Client: The target is a DUF6894 domain-containing protein from Bradyrhizobium sp. LMTR 3, possibly a single domain of it: MPRYYFDLCENNELAVDEEGLELPNMRAVQIEAARSLVDIARHAVWTGAETILGHQMSIQVRDGSGPVLQAKFTFELEKHRQ

The starting binder is a nanobody: QVQLQESGGGLVQPGGSLRLSCAASGRTPNIHLVSWFRQAPGKEREFVAVAFWGVDEIFYADSVQGRFTVSRDDAKNTVYLQMNSLKPEDTAVYYCAIRIMDPGFKLKDYWGQGTQVTVSA

Computed backbone of the complex, before any changes:
């Protein structure tokens, strides 16, 4: 069973997945990557991201042979009043 | 801190059924998934099933497909593994594991202590 590692990257900060997960297929891998992005986005709403530069979030998935896929999410909040 | 408690293991005859429980206690803010693994003496840990929290996606190892079913009770923070048509080959210590994202945006994995399942005449 392949083991996949889900590294979280938020605005140049990297959280390395040191343990990884054994997952049976690519569909399962894509679900976990998407869930990680949703969780980060939910927290971004709570912090009230206030810059037009926003938050860029990604999940970089790798296995024993190297990179497998990457999922990206860009959250931007633009204030029209000061 | 998350603590996992497996239960429901025991001795059963071939063809019998058991339902394992994996109850999570403590702070479980962002559970991504729950996995079941098993390990027989002298063998490597083997994947059994994975269920994703909040979506209806469950994946099974080929060796248990059609015999085992994962379900959950969100009110109790508990995941179940219903094991039917048990075979001697299913004899193992069964572990549950969860993956959460903690407040620092780190993926954290927590493992239970395991529950023994023995299938024999």
């Amino acid at each position: 069973m392949p083991r996949y590692y889900f590294d979280l990257c938020e605005n140049n900060e990297l959280a390395v997945d040191e343990e990884g997960l054994e997952l049976p297929n690519m569909r399962a891998v894509q679900i976990e990557a998407a869930r990680s992005l949703v969780d980060i986005a939910r927290h971004a709403v709570w912090t009230g991201a206030e810059t037009i530069l926003g938050h860029q979030m990604s999940i970089q998935v790798r296995d024993g042979s190297g990179p497998v896929l990457q999922a990206k999410f860009t959250f931007e909040l633009e204030k029209h009043r000061q | 801190q998350v603590q996992l408690q497996e239960s429901g293991g025991g001795l059963v005859q071939p063809g019998g059924s058991l339902r394992l429980s994996c109850a999570a206690s403590g702070r479980t803010p962002n559970i991504h998934l729950v996995s079941w693994f098993r390990q027989a003496p002298g063998k490597e840990r083997e994947f059994v099933a994975v269920a994703f929290w909040g979506v209806d996606e469950i994946f099974y190892a080929d060796s248990v497909q059609g015999r085992f079913t994962v379900s959950r009770d969100d009110a109790k923070n508990t995941v179940y593994l219903q094991m039917n048509s048990l075979k001697p080959e299913d004899t193992a210590v069964y572990y549950c594991a969860i993956r959460i994202m903690d407040p620092g945006f780190k993926l954290k994995d927590y493992w239970g202590q395991g529950t023994q399942v023995t299938v024999s005449a």

Where do they meet?

Consultant: The site includes a helical stretch of the target from Arg27 to His43, strand residues such as Phe6 and Leu8, and a loop from Asp17 to Asn25. Numbering is sequential along each chain, with no antibody scheme. All structures and binding outcomes here are computed, and none is backed by experiment.

Client: Does E57L sacrifice binding strength?

Consultant: Yes, predicted strength drops, so the parent sequence, our best so far, stays. The binder's Glu57, in CDR2, forms a salt bridge with target Arg27 and rests against target Ile31. Leucine cannot pair with that charge, a plausible cause, though the mutant has no reliable pose to inspect.

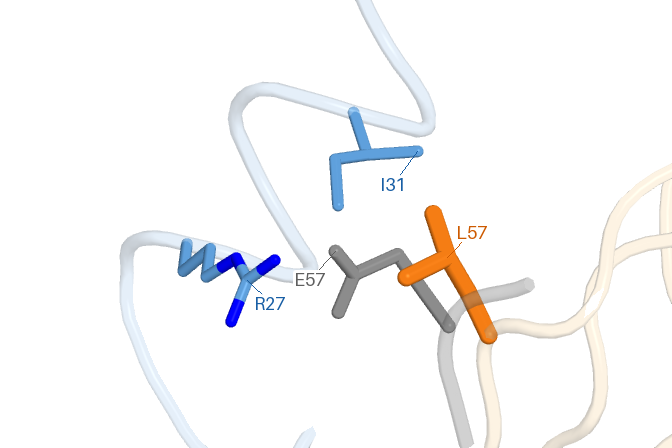
E57L beside target Arg27 and Ile31, with the old side chain gray, the new one orange and target residues blue. Here and below, any dashes link polar atoms that lie close in one sampled model; the text counts only contacts that most of the models share.

Client: Does V55I reduce how well the binder holds the target?

Consultant: No, the modelled hold becomes firmer, and this mutant becomes the parent sequence. Valine at this CDR2 position only grazes target Arg35, while isoleucine also brushes target Ile31. The extra carbon may add hydrophobic contact, but such light touches explain little.

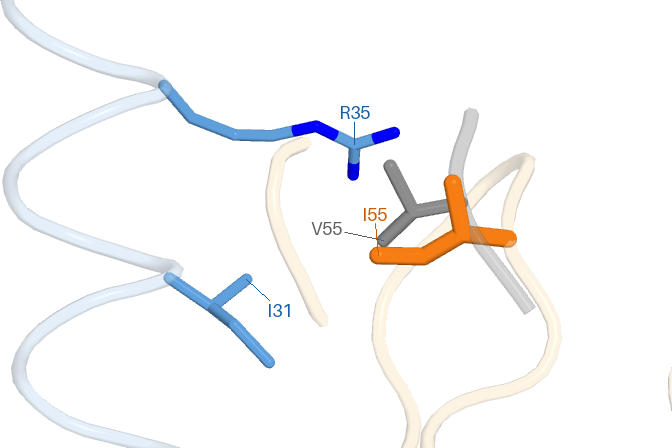
V55I near target Ile31 and Arg35.

Client: Comment on whether I55Y/F105Q/L107Q favours or disfavours binding.

Consultant: It is predicted to do neither, so the parent sequence stays. The binder's Tyr55 hydrogen-bonds to target Arg27 and packs against target Ile31. In CDR3, Gln105 gives up phenylalanine's packing on target Ile40 and His43, and Gln107 trades packing on target Phe6 for a hydrogen bond to its backbone. Polar gains may offset hydrophobic losses.

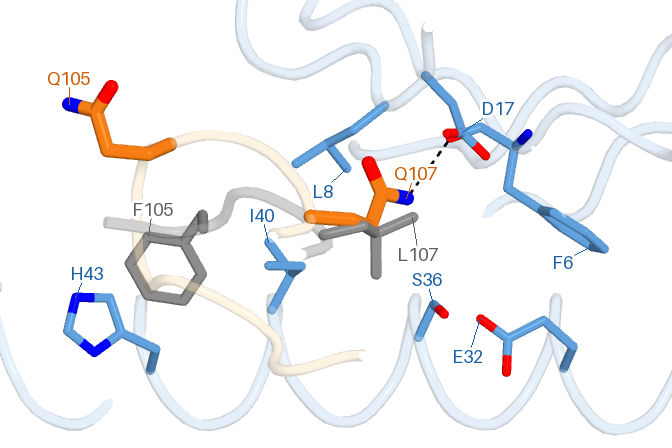
L107Q and F105Q with target residues including Phe6, Leu8, Ile40 and His43.

Client: Does F59I cost binding strength?

Consultant: Yes, computed strength falls, and the mutation is dropped. The binder's Phe59, in CDR2, lies across target Pro24, Asn25, Arg27, Ala28 and Ile31, where loop meets helix. The mutant yields no trustworthy pose, but a smaller, branched side chain probably cannot cover what the flat ring does.

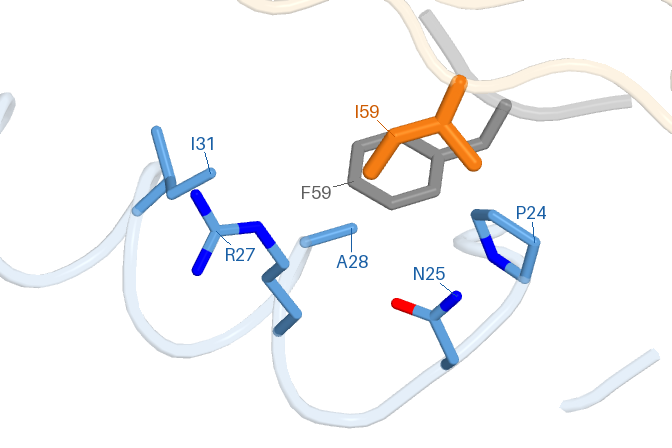
F59I by target Pro24, Asn25, Arg27, Ala28 and Ile31.

Client: Does D109N loosen the binder's hold?

Consultant: No, the predicted hold becomes far firmer, making this the new parent sequence. The binder's Asp109, in CDR3, sits close to target Asp17 and Glu19, which share its negative charge. Neutral Asn109 hydrogen-bonds to Glu19 through backbone, and to the backbone of target Gly20. Binder Arg99 also gains a salt bridge to target Glu32. Swapping repulsion for hydrogen bonds at nearly constant size is the likely reason.

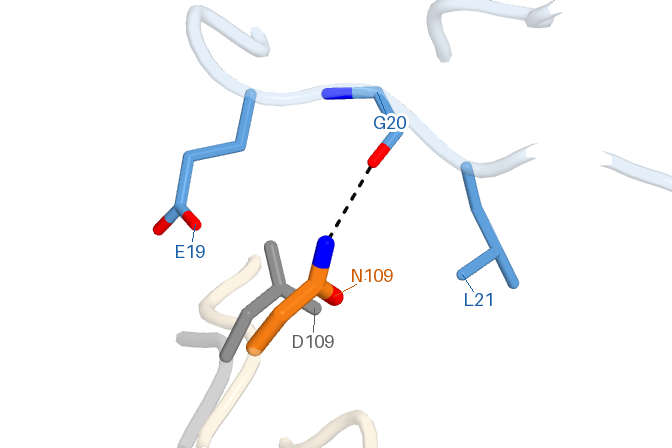
D109N next to target Glu19, Gly20 and Leu21.

Client: Does K108R favour or disfavour binding?

Consultant: Neither, by prediction, and it is left out. At this CDR3 position, lysine and arginine both carry a positive charge and only skim target Glu19.

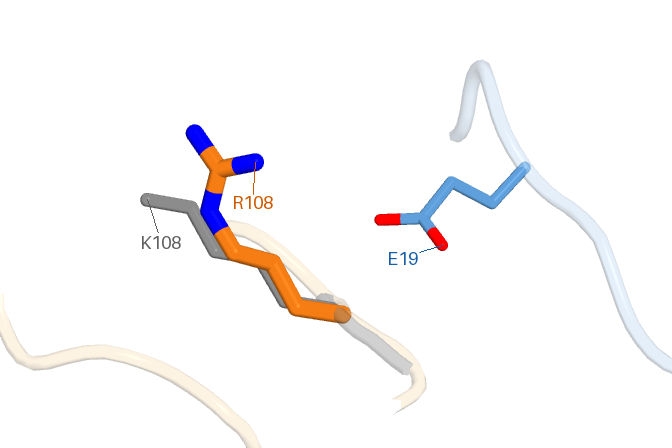
K108R near target Glu19.

Client: Does F52L/G54F/F59I sacrifice strength?

Consultant: Yes, modelled strength is lost, and the parent sequence stands. Within CDR2, Leu52 keeps target Ala28 and Ile31 but loses phenylalanine's contact with target Glu32. Ile59 retains only target Pro24, while Phe54 reaches target Arg35, which glycine does not. The earlier F59I result makes that mutation a suspect, though the blame may be shared.

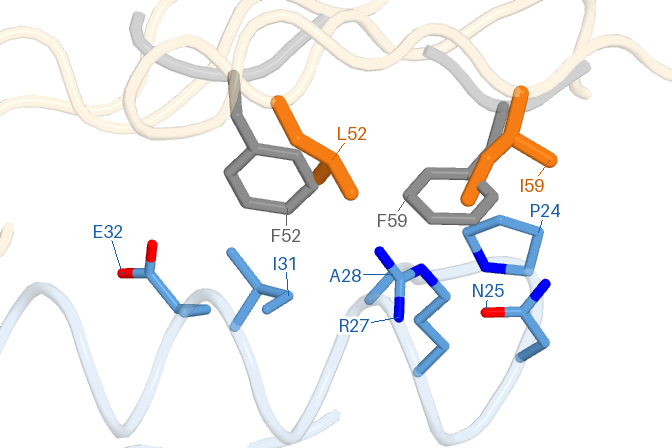
F59I and F52L with target residues including Pro24, Ala28, Ile31 and Glu32.

Client: Does I55F/R99S/L107N reduce the hold?

Consultant: Yes, the expected hold is greatly reduced, so none of these is kept. The binder's Phe55 meets target Ile31 as isoleucine does. In CDR3, however, Ser99 loses arginine's salt bridges to target Asp17 and Glu32, and Asn107 loses leucine's packing on target Phe6 and Leu8. I suspect the missing charge most, but it is not isolated.

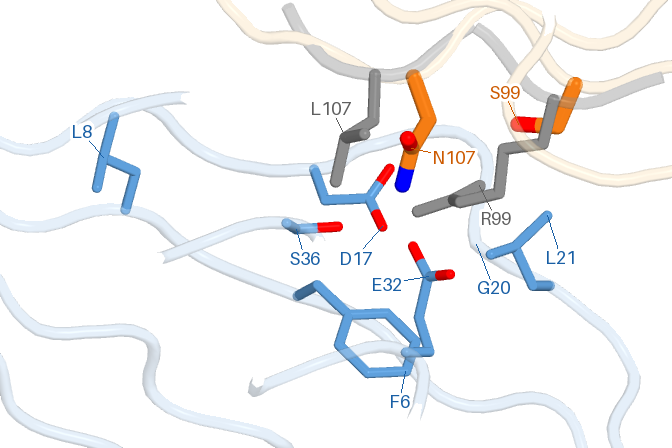
L107N and R99S with target residues including Phe6, Leu8, Asp17 and Glu32.

Client: Comment on how F52L alone affects binding.

Consultant: It strongly disfavours predicted binding and is discarded. The binder's Phe52 spans target Ala28, Ile31 and Glu32, whereas leucine reaches only Ile31. Binder Glu57 and Phe59 also slip off that isoleucine, suggesting the ring helps seat CDR2 on the helix.

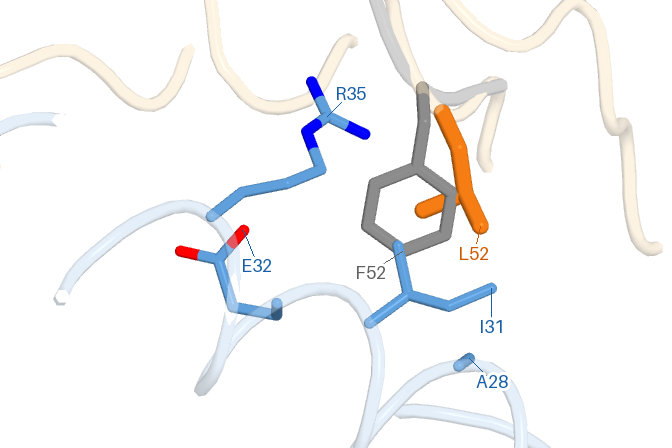
F52L facing target Ala28, Ile31, Glu32 and Arg35.

Client: Does P29D/I100K/K108R sacrifice binding strength?

Consultant: No, predicted strength improves, and all three enter the parent sequence. Binder positions 29, in CDR1, and 100, in CDR3, make no lasting target contact before or after. Arg108 now forms a salt bridge with target Glu19, which lysine only skims. That suits this acidic loop, but K108R alone makes little difference, so the gain appears to need one or both companions.

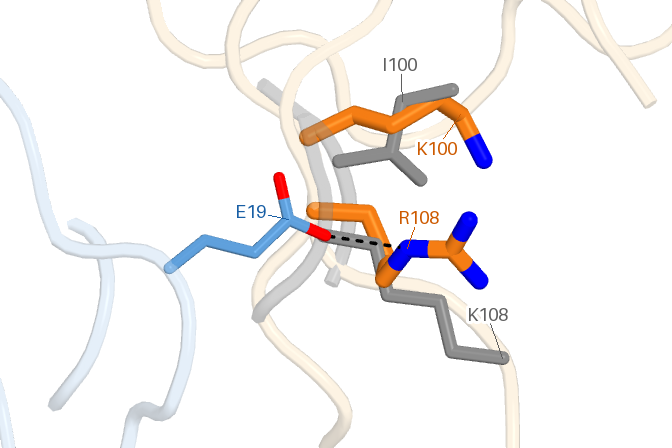
K108R and I100K, shown with target Glu19.

Client: On this parent sequence, does F52L reduce the hold?

Consultant: Yes, the computed hold weakens, and Phe52 stays. Leucine again loses target Ala28 and Glu32, and binder Glu57 and Phe59 again leave target Ile31. The repetition supports a need for the broader side chain.

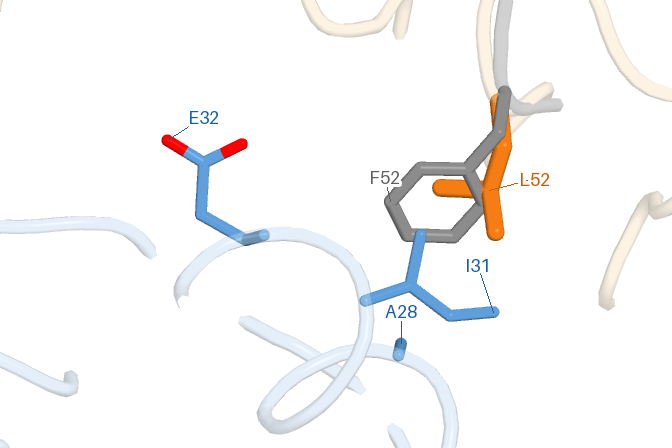
F52L against target Ala28, Ile31 and Glu32.

Client: Does H32F/F52W/I55T favour or disfavour binding?

Consultant: It disfavours binding in the prediction and is set aside. The binder's His32, in CDR1, hydrogen-bonds to target Glu32 and Asp39; phenylalanine cannot, and merely packs on target Ser36 and Asp39. Trp52 keeps target Ala28 and Ile31 and hydrogen-bonds to Glu32, while Thr55 lets go of Ile31. Losing histidine's bonds may matter, but tryptophan cannot be judged separately.

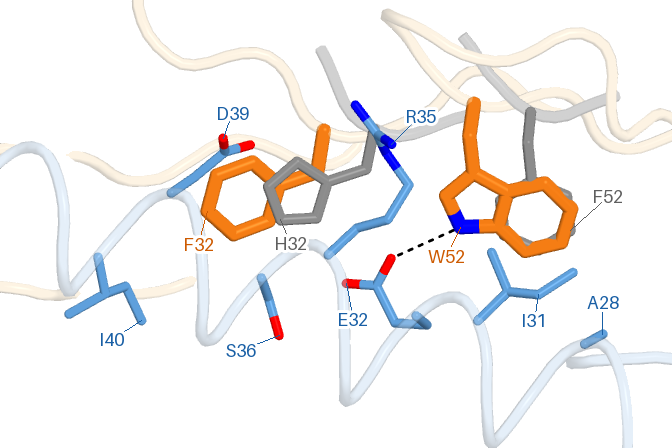
H32F and F52W with target residues including Ala28, Ile31, Glu32 and Asp39.

Client: Does G54F cost any strength?

Consultant: No, predicted strength is preserved, and the parent sequence is unchanged. The binder's Gly54 has no steady contact, whereas phenylalanine leans on target Ile31 and Arg35. Meanwhile the binder's own Ile31 loses a backbone hydrogen bond with that arginine, perhaps cancelling the gain.

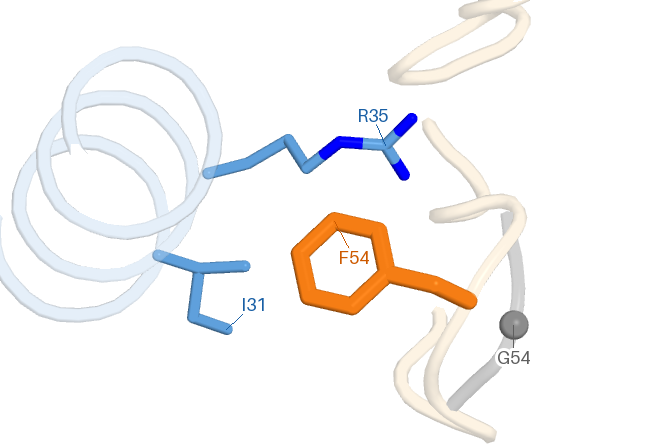
G54F beside target Ile31 and Arg35.

Client: Does I55V weaken the hold?

Consultant: No, the modelled hold is about the same, and Ile55 stays. Valine only brushes target Ile31, where isoleucine packs against it. The earlier advantage of isoleucine therefore seems to depend on the surrounding sequence.

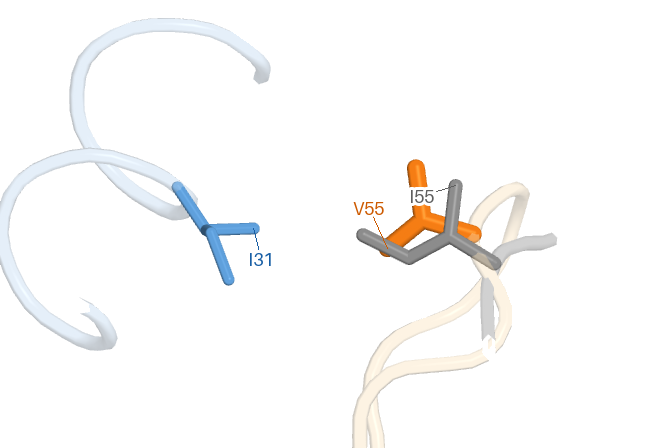
I55V near target Ile31.

Client: Comment on what N30G/H32N/I55V does to binding.

Consultant: It heavily disfavours computed binding and is not kept. The binder's Asn32 hydrogen-bonds to target Glu32 and Ser36, but lacks histidine's bond to target Asp39 and its packing on Arg35 and Ser36. Gly30 gives up faint touches on target Arg35 and Arg42, and Val55 loosens from target Ile31. Since I55V alone is tolerated, the CDR1 mutations are the likelier cause.

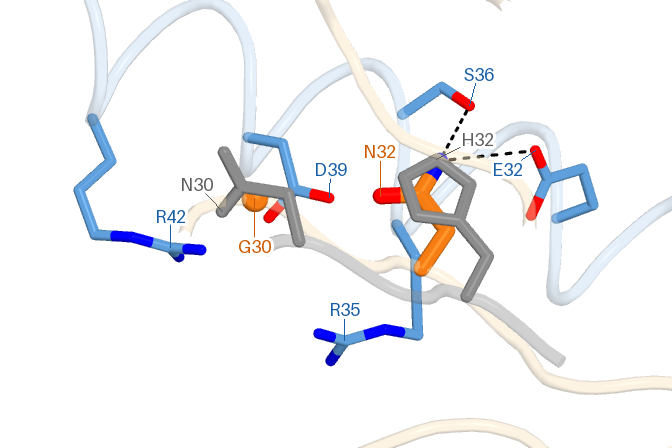
H32N and N30G with target Glu32, Arg35, Ser36, Asp39 and Arg42.

Client: Does F59L/R99N/R108I sacrifice strength?

Consultant: Yes, predicted strength falls sharply, so the parent sequence remains. The binder's Leu59 keeps only target Pro24 from the ring's broad footprint. Asn99 loses the salt bridges to target Asp17 and Glu32, and Ile108 the one to target Glu19. Packing and charge pairing go together, so their shares are unknown.

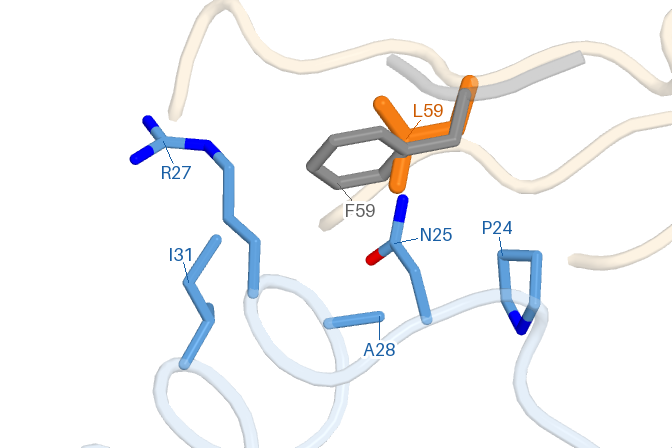
F59L by target Pro24, Asn25, Arg27, Ala28 and Ile31.

Client: Does L33F reduce the binder's hold?

Consultant: No, the expected hold is essentially unaffected, and the mutation is not adopted. Leucine at this CDR1 position rests on target Leu21, and phenylalanine extends to target Leu23 and Glu32. Binder Arg99, though, loses its packing on Leu21 and its hydrogen bond to the target's Gly20 backbone, which may balance the gain.

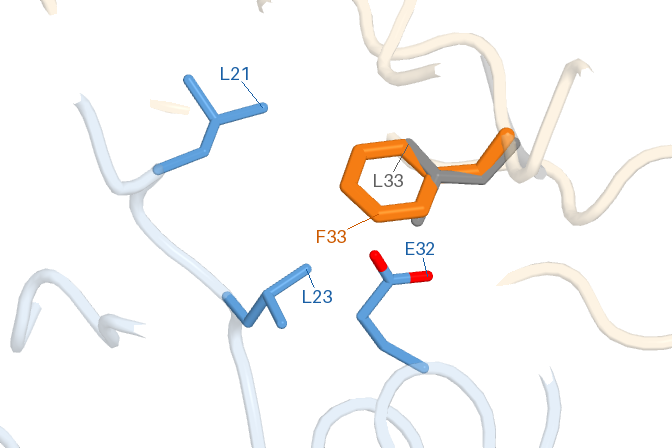
L33F among target Leu21, Leu23 and Glu32.

Client: Which design comes out best overall?

Consultant: The one carrying P29D/V55I/I100K/K108R/D109N, with a confidently modelled interface and far better predicted binding than the start.

Its sequence is: QVQLQESGGGLVQPGGSLRLSCAASGRTDNIHLVSWFRQAPGKEREFVAVAFWGIDEIFYADSVQGRFTVSRDDAKNTVYLQMNSLKPEDTAVYYCAIRKMDPGFKLRNYWGQGTQVTVSA

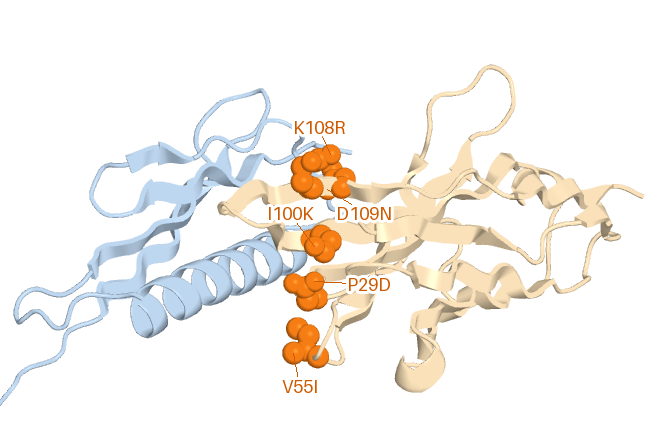
The whole final complex, with the target pale blue, the binder pale orange and side chains that differ from the start as orange spheres.

Client: What does this target want from a binder?

Consultant: The predictions favour broad aromatic cover from target Pro24 to Glu32, supplied by binder Phe52 and Phe59, with Glu57 pairing with target Arg27. Avoid shrinking those rings to aliphatic side chains or making position 57 a leucine.

Facing target Asp17 and Glu19, they favour neutral or positive residues. The clearest lesson is a neutral hydrogen-bonding asparagine at binder position 109 in place of an acid. Binder Arg99 bridges target Asp17 and Glu32, and His32 bonds to target Glu32 and Asp39; both look worth keeping, although they are only ever replaced alongside other mutations. Arg108 pairs with target Glu19, but shows a benefit only together with Asp29 and Lys100.

Binder Phe105 and Leu107 provide hydrophobic packing, yet glutamines are tolerated there in one combination. Extra bulk at binder positions 33 and 54 brings no predicted gain, so more contact alone is not enough.